The target is a transposase IS3/IS911 family protein from Treponema.

Target sequence: MGRKRKDFSDKFKLEVAKEALKKRAKEAEVAAKYSIAPSTLSEWMEQFLEGKLETDEQKALREENERLRAKQDEMLASLGKKQLEVDLLKKKLHLD

Starting minibinder sequence: SSEEEVKKALVELLKNLLEVISEGEEDNDDEKTVKKKAKNVIRKVFKKYKLSPKDRRIILNKVRIRLGDDSKLLEEVLDEFEEELRKAQ

Co-folded model of the target and the binder:
């Protein structure tokens, strides 16, 4: 009636796509199991591999990783500045 | 391009790691066997593609996130490769 045309959550599509990738020789069976067209399943598998399917939890993890990397880059820049200041002080004392 | 190499490597890793996990479930492989196979997959992909250490770290992070719950078995493997990359820099 309308079940095959319902919007599916990204989480559901992601898990079905992973199952199909695990069972690549049985892709048609996976499509039948969930009552979806084979072309729809192929689309979800491609979307998964391209990183276009993301749960809320995966999005939060990705954003936190980006934040931590930015903080790490900031800390490394600060350490580099401090090392430069130490090097300049050593040079000044040596020349004195 | 480095971006195209990263994309291809990531796709190949995702496919092959999911296959290793699936085979381990079907064959009742112990955890050590699955980890050994996963390590071999990662080494093979990293040899196949021309990837900087930075790109390899990015790929490992993306694999961890995209596998979701399926990455739990491979956490030690992924951590080991990330550690190796960190020490090489």
């Amino acid at each position: 009636m309308g079940r095959k045309r319902k919007d599916f959550s990204d989480k559901f599509k992601l898990e079905v796509a992973k199952e199909a990738l695990k069972k690549r020789a049985k892709e048609a069976e996976v499509a039948a199991k969930y009552s979806i067209a084979p072309s729809t399943l192929s689309e979800w598998m491609e979307q998964f591999l391209e990183g276009k399917l993301e749960t809320d939890e995966q999005k939060a993890l990705r954003e936190e990783n980006e934040r931590l990397r930015a903080k790490q880059d900031e800390m490394l820049a600060s350490l580099g500045k401090k090392q430069l200041e130490v090097d300049l002080l050593k040079k000044k004392l040596h020349l004195d | 391009s480095s971006e195209e190499e990263v994309k291809k490597a990531l796709v190949e890793l995702l496919k092959n790691l999911l296959e290793v996990i699936s085979e381990g479930e079907e064959d009742n492989d112990d955890e050590k066997t699955v980890k050994k196979k996963a390590k071999n997959v990662i080494r093979k992909v990293f040899k196949k593609y021309k990837l900087s250490p930075k790109d390899r770290r990015i790929i490992l992070n993306k694999v961890r996130i995209r596998l979701g719950d399926d990455s739990k078995l491979l956490e030690e493997v992924l951590d080991e490769f990330e550690e190796e990359l960190r020490k090489a820099q």

Every structure and binding effect described here is computed, not measured.

Q: Would mutating binder Glu26 to Gln hurt the grip on the target?

A: No, predicted binding holds about steady. This helix 1 position makes no lasting target contact with either side chain, which may be why its charge is dispensable here. The parent sequence, meaning the best design so far, remains the starting one.

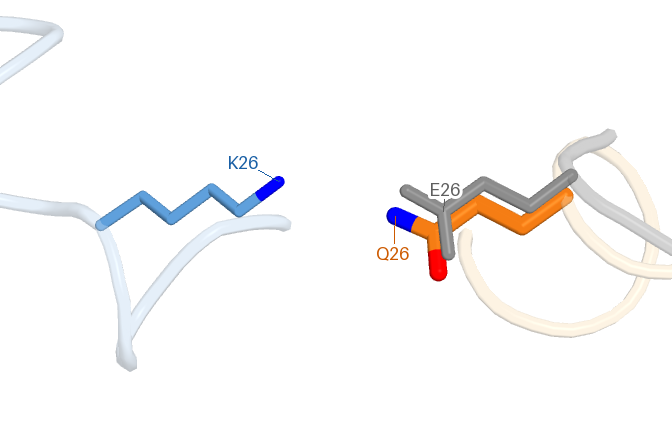
Glu26 to Gln is shown with the old side chain in gray, the new one in orange and target Lys26 in blue. Throughout, dashed lines are the polar contacts of just the one model drawn; some don't hold up in repeat predictions, and the text doesn't count them.

Q: How does changing binder Leu14 to Pro alter the interaction?

A: The predicted interaction is greatly diminished. Leu14, in helix 1, rests against target Leu49, and proline loses that contact. Proline also lacks the backbone NH that a helix uses for hydrogen bonding, so it may disturb the helix too. The mutation is dropped.

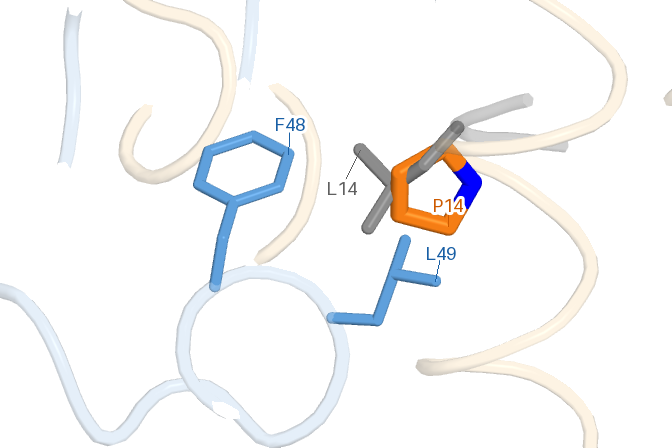
Leu14 to Pro is shown with target Phe48 and Leu49.

Q: Do binder Arg66 to Asn and Gly68 to Asn together reduce affinity?

A: Yes, predicted affinity falls sharply. Arg66, in helix 3, hydrogen bonds to the backbone of target Leu49 and lies against target Gly51, while the loop residue Gly68 only grazes target Gln58. The variant cannot be placed reliably on the target, and this trial cannot divide the blame. Neither mutation is kept.

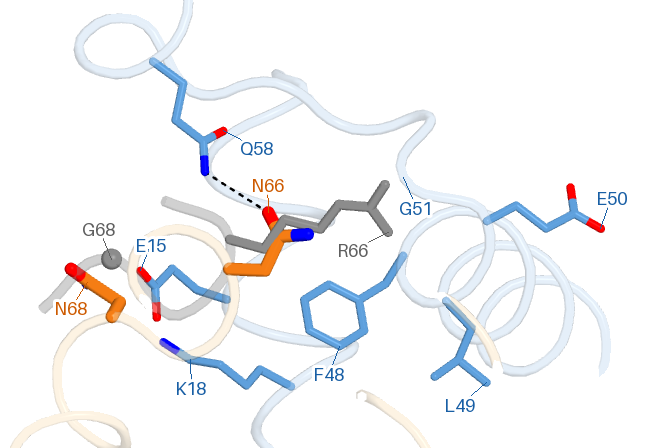
Arg66 to Asn and Gly68 to Asn are shown with target residues including Leu49, Gly51 and Gln58.

Q: Is a binder with Leu14 to Phe and Ile58 to Val predicted to bind more strongly?

A: No, it is predicted to bind more weakly. Phe14 reaches target Phe48 as well as Leu49, and Val58 in helix 3 brushes target Arg69, where isoleucine has no stable contact. The binder shifts, however: its Leu18 leaves target Leu21 and Lys22, and its Glu19 loses a salt bridge to target Arg24. New bridges from binder Glu23 and Glu26 to target Lys23 and Arg24, respectively, apparently do not compensate. The parent sequence stands.

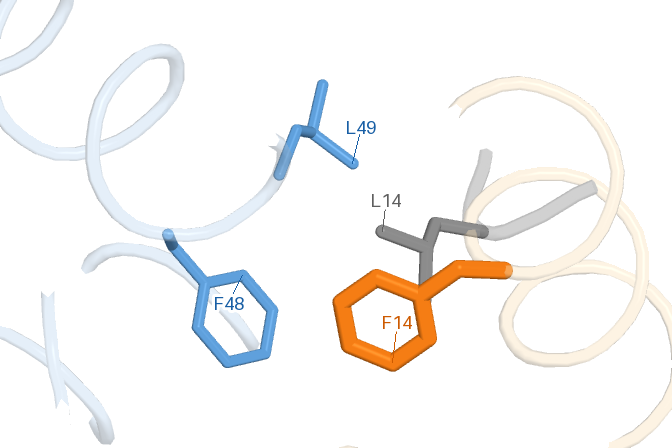
Leu14 to Phe is shown with target Phe48 and Leu49.

Q: Would binder Glu19 to Val loosen the hold on the target?

A: No, binding is expected to stay about the same. This helix 1 residue trades its salt bridge with target Arg24 for packing against the same arginine, suggesting that the charge pair is replaceable. The parent sequence keeps Glu19.

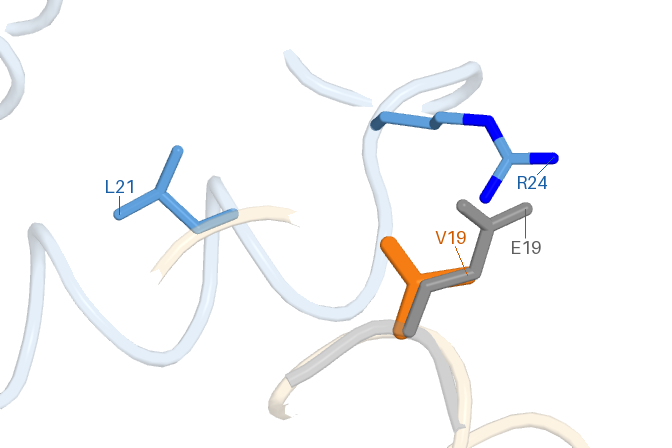
Glu19 to Val is shown with target Leu21 and Arg24.

Q: What does binder Leu18 to Asp do to the interaction?

A: It greatly diminishes the modelled interaction. Leu18 extends from helix 1 to nestle among target Leu21, Lys22 and Phe48. With aspartate, no dependable bound arrangement emerges, plausibly because burying a short, charged side chain in this largely nonpolar patch is costly. Leucine stays.

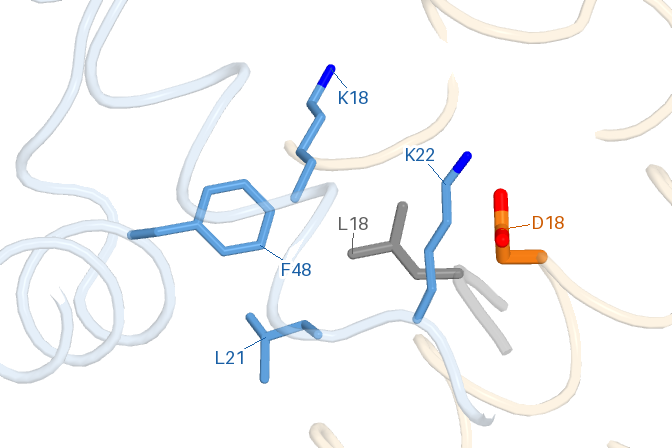
Leu18 to Asp is shown with target Lys18, Leu21, Lys22 and Phe48.

Q: Does pairing binder Arg66 to Asn with Gly68 to Ser reduce affinity?

A: Yes, computed affinity drops steeply, and the binder's placement is again uncertain. Asn66 is common to both pairs tried at these positions, and it may be too short to reach the backbone of target Leu49 as arginine does. Both pairs also remove the flexible Gly68, so the cause remains open. The pair is discarded.

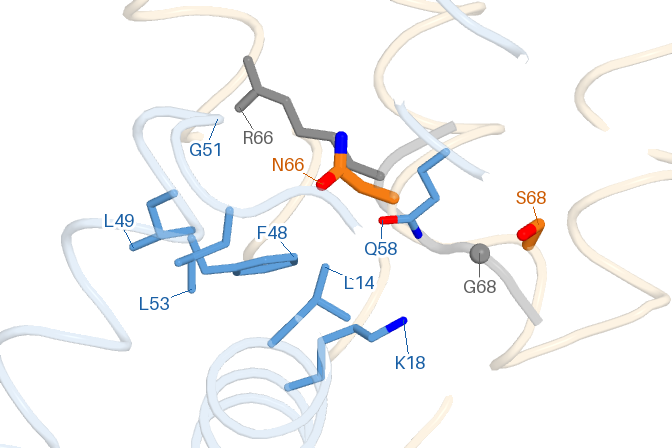
Arg66 to Asn and Gly68 to Ser are shown with target residues including Leu49, Gly51 and Gln58.

Q: Is the binder's Leu14 to Val variant predicted to bind more strongly?

A: No, predicted binding is weaker. Valine touches target Phe48 in place of Leu49. It is still nonpolar, but shorter and branched close to the backbone, so it probably suits both the contact and the helix less well. It is not carried forward.

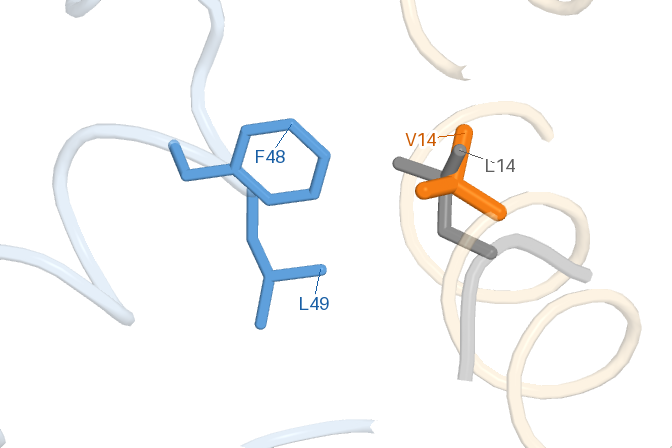
Leu14 to Val is shown with target Phe48 and Leu49.

Q: Would binder Leu14 to Phe on its own hurt the grip?

A: Yes, it weakens predicted binding severely. The ring contacts target Phe48 and Leu49, but binder Leu18 again parts from target Leu21 and Lys22, and binder Glu19 from target Arg24. The extra bulk seems to pry neighboring parts of helix 1 away, so a locally added contact can come at a greater cost elsewhere. Leu14 remains.

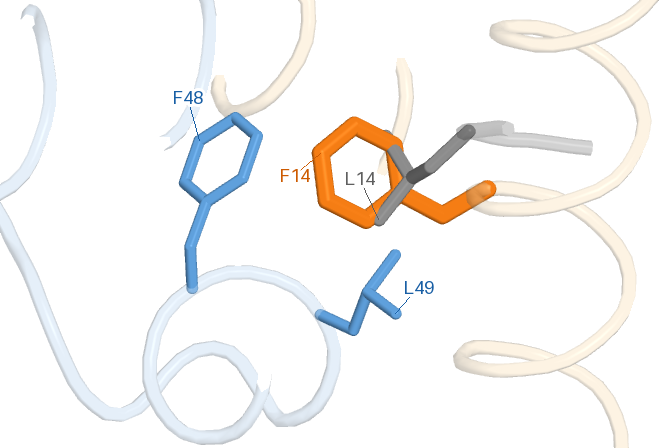
Leu14 to Phe is shown with target Phe48 and Leu49.

Q: How does binder Asn61 to Glu alter the interaction?

A: The predicted interaction is enhanced. Asn61, in helix 3, only skims target Arg69, whereas the longer, negatively charged glutamate forms a salt bridge with it. Binder Ile58 also settles against that arginine and binder Lys54 pairs with target Asp73, although binder Leu18 loses touch with target Phe48. The new charge pair may anchor this stretch of helix 3. Glu61 joins the parent sequence.

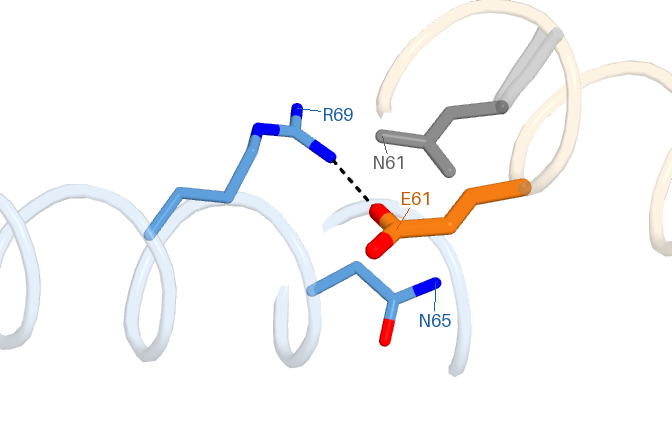
Asn61 to Glu is shown with target Asn65 and Arg69.

Q: Does binder Arg57 to Gln reduce affinity?

A: No, computed affinity stays near that of the new parent sequence. Neither side chain at this helix 3 position engages the target consistently, so there seems little to lose. Arg57 is retained.

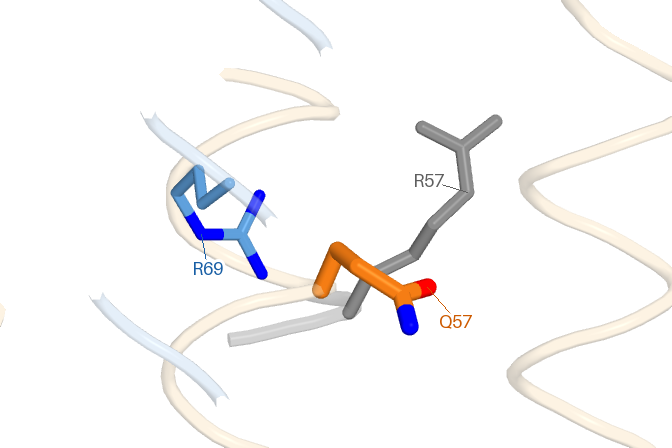
Arg57 to Gln is shown with target Arg69.

Q: Is a binder with Leu18 to Arg and Glu19 to Gly predicted to bind more strongly?

A: No, it is predicted to bind far more weakly. In the parent sequence, Leu18 sits against target Leu21 and Lys22, and Glu19 pairs with target Arg24; the variant has no trustworthy docked position. A charge at position 18 may again be at fault, while glycine could also loosen the helix. Both mutations are dropped.

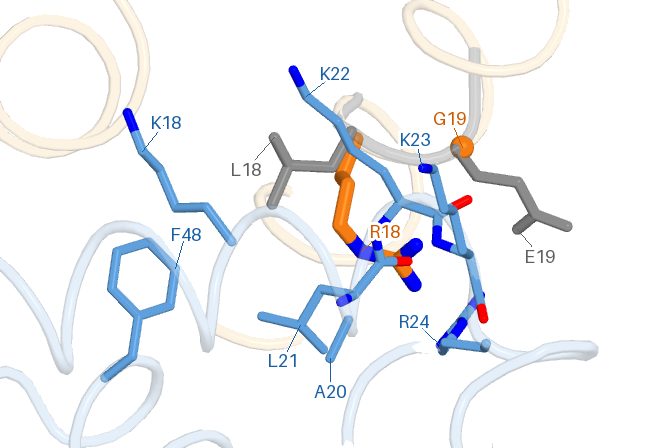
Leu18 to Arg and Glu19 to Gly are overlaid on the parent sequence's pose, with target residues including Leu21, Lys22 and Arg24.

Q: Would binder Lys54 to Gly with Arg66 to Asn hurt the grip?

A: Yes, modelled binding is much weaker. The pair removes the lysine that bridges to target Asp73 and the arginine that now hydrogen bonds to the backbone of target Phe48 and leans on Phe48 and Gly51. No reliable complex results. Suspicion of Asn66 grows, though it always comes with a second mutation. The parent sequence is unchanged.

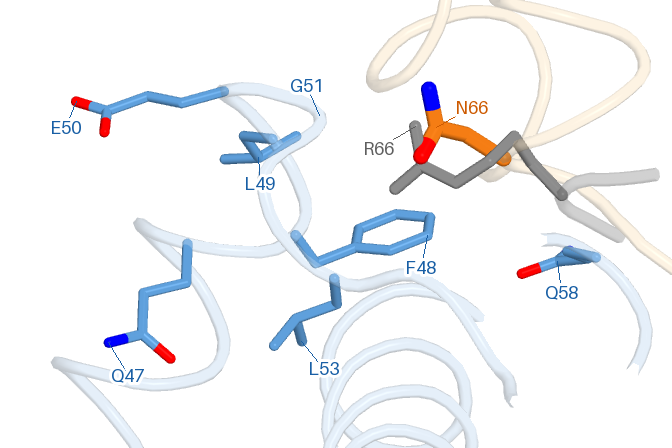
Arg66 to Asn is shown with target residues including Phe48, Leu49 and Gly51.

Q: What effect does binder Val11 to Lys have on the interaction?

A: The predicted interaction is essentially unaltered. Lysine preserves this helix 1 position's contact with target Leu49 and adds salt bridges to target Glu46 and Glu50, while binder Arg66 loses its hydrogen bond to target Phe48. The changes may cancel, or the bridges may barely repay the cost of shedding water. Val11 stays.

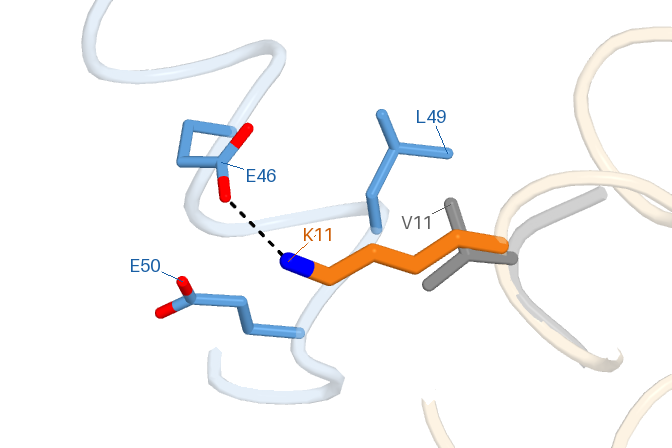
Val11 to Lys is shown with target Glu46, Leu49 and Glu50.

Q: Do binder Glu61 to Val and Asp70 to Ser reduce affinity?

A: Yes, they reduce predicted affinity. Val61 touches target Asn65 but gives up the bridge to target Arg69. In helix 4, Ser70 offers a hydrogen bond to target Lys18, where aspartate forms salt bridges with target Lys18 and Lys22. Binder Arg66 also loses its contact with target Gly51, and binder Leu67 its backbone hydrogen bond to target Lys18. Removing acids that face basic residues is a likely cause, though their shares are unknown. Both acids are kept.

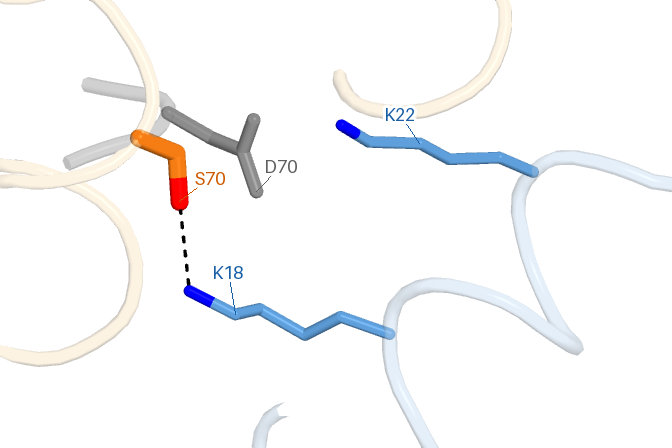
Asp70 to Ser is shown with target Lys18 and Lys22.

Q: Is a binder with Leu14 to Thr and Ser22 to Thr predicted to bind more strongly?

A: No, it is expected to bind more weakly. Thr14 contacts target Phe48 as well as Leu49, and Thr22, also in helix 1, still touches target Lys22 but lacks serine's hydrogen bond to its backbone. Binder Lys15 loses packing with target Leu49, binder Glu19 its salt bridge, and binder Arg66 its hydrogen bond. Threonine branches like valine and may fit position 14 poorly for the same reason, but either mutation could contribute. Neither is adopted.

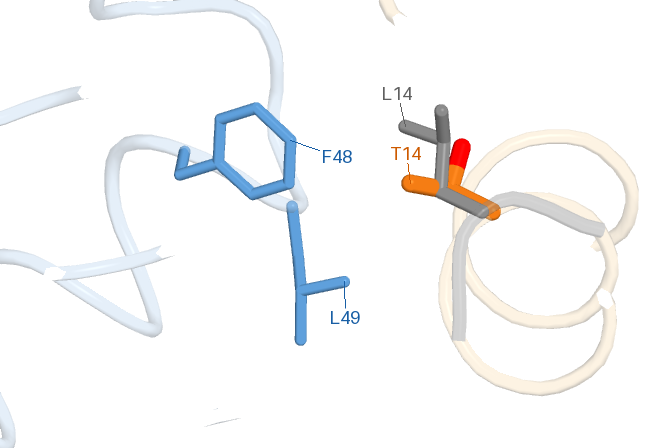
Leu14 to Thr is shown with target Phe48 and Leu49.

Q: Would binder Ser22 to Gly with Arg66 to Tyr hurt the grip?

A: No, it improves predicted binding. Tyr66 gives up arginine's hydrogen bond to the target backbone but still lies against target Phe48 and Gly51, and adds packing and a hydrogen bond with target Glu54. A ring tipped with a hydroxyl seems well suited to this mixed surface. Gly22 loses serine's hydrogen bond and hardly meets target Lys22, which now forms a salt bridge with binder Glu25. Binder Leu18 regains target Phe48, and binder Lys15 rests on target Arg24. Neither mutation can be credited alone, and both enter the parent sequence.

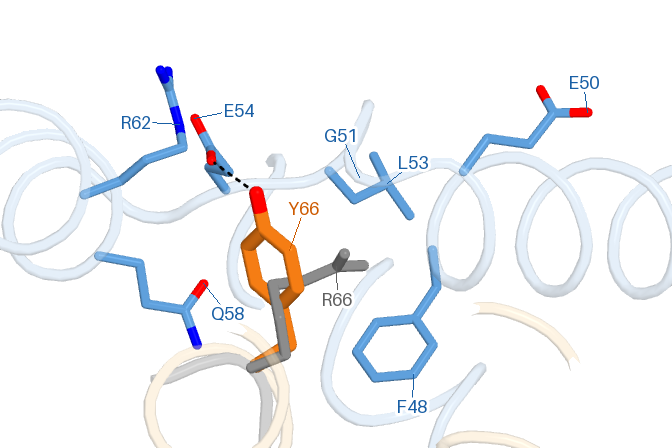
Arg66 to Tyr is shown with target residues including Phe48, Gly51 and Glu54.

Q: How does binder Lys62 to Asp alter the interaction?

A: The computed interaction is about the same. Both side chains at this helix 3 position make only glancing contact with target Arg62, so reversing the charge creates no salt bridge. A hydrogen bond appears between binder Arg57 and target Gln72 without evident benefit. Lys62 stays.

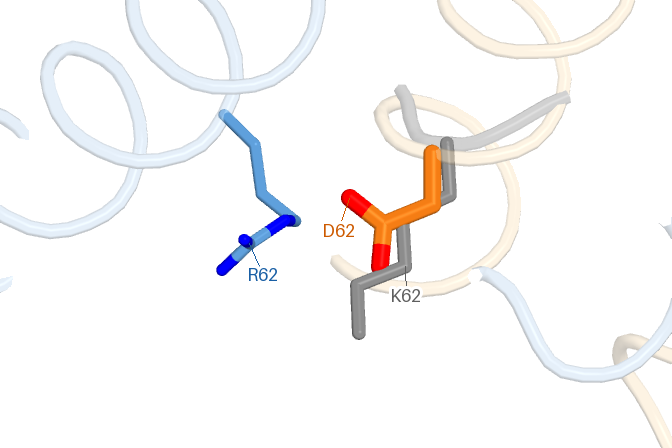
Lys62 to Asp is shown with target Arg62.

The best design overall carries Ser22 to Gly, Asn61 to Glu and Arg66 to Tyr. It is predicted to bind better than the start, and its interface is modelled with confidence.

Final sequence: SSEEEVKKALVELLKNLLEVIGEGEEDNDDEKTVKKKAKNVIRKVFKKYKLSPKDRRIILEKVRIYLGDDSKLLEEVLDEFEEELRKAQ

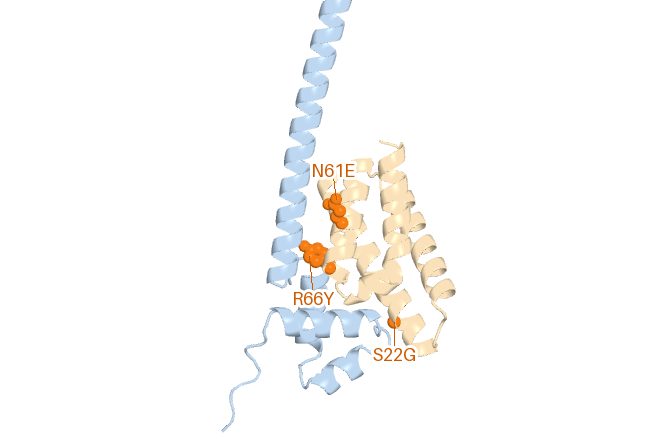
The final complex is shown with the target in pale blue, the binder in pale orange and the side chains that differ from the start as orange spheres.

Against this target, the predictions favor a closely fitted nonpolar patch on binder helix 1, with Leu14 on target Leu49 and Leu18 among target Leu21, Lys22 and Phe48. On helix 3, they favor a large side chain at position 66 that can both pack and hydrogen bond, with tyrosine, alongside Gly22, faring best. Binder Ile65 contacts target Gln58, Leu61 and Arg62, though no trial tests it. They also favor acids facing the target's basic residues: Glu61 for target Arg69 and, less directly supported, Asp70 for target Lys18 and Lys22.

The predictions argue against proline, aromatic bulk or short branched side chains at binder position 14, charge at 18 and probably asparagine at 66. The single mutations tried at binder positions 11, 19, 26, 57 and 62 make little predicted difference, even where they add salt bridges.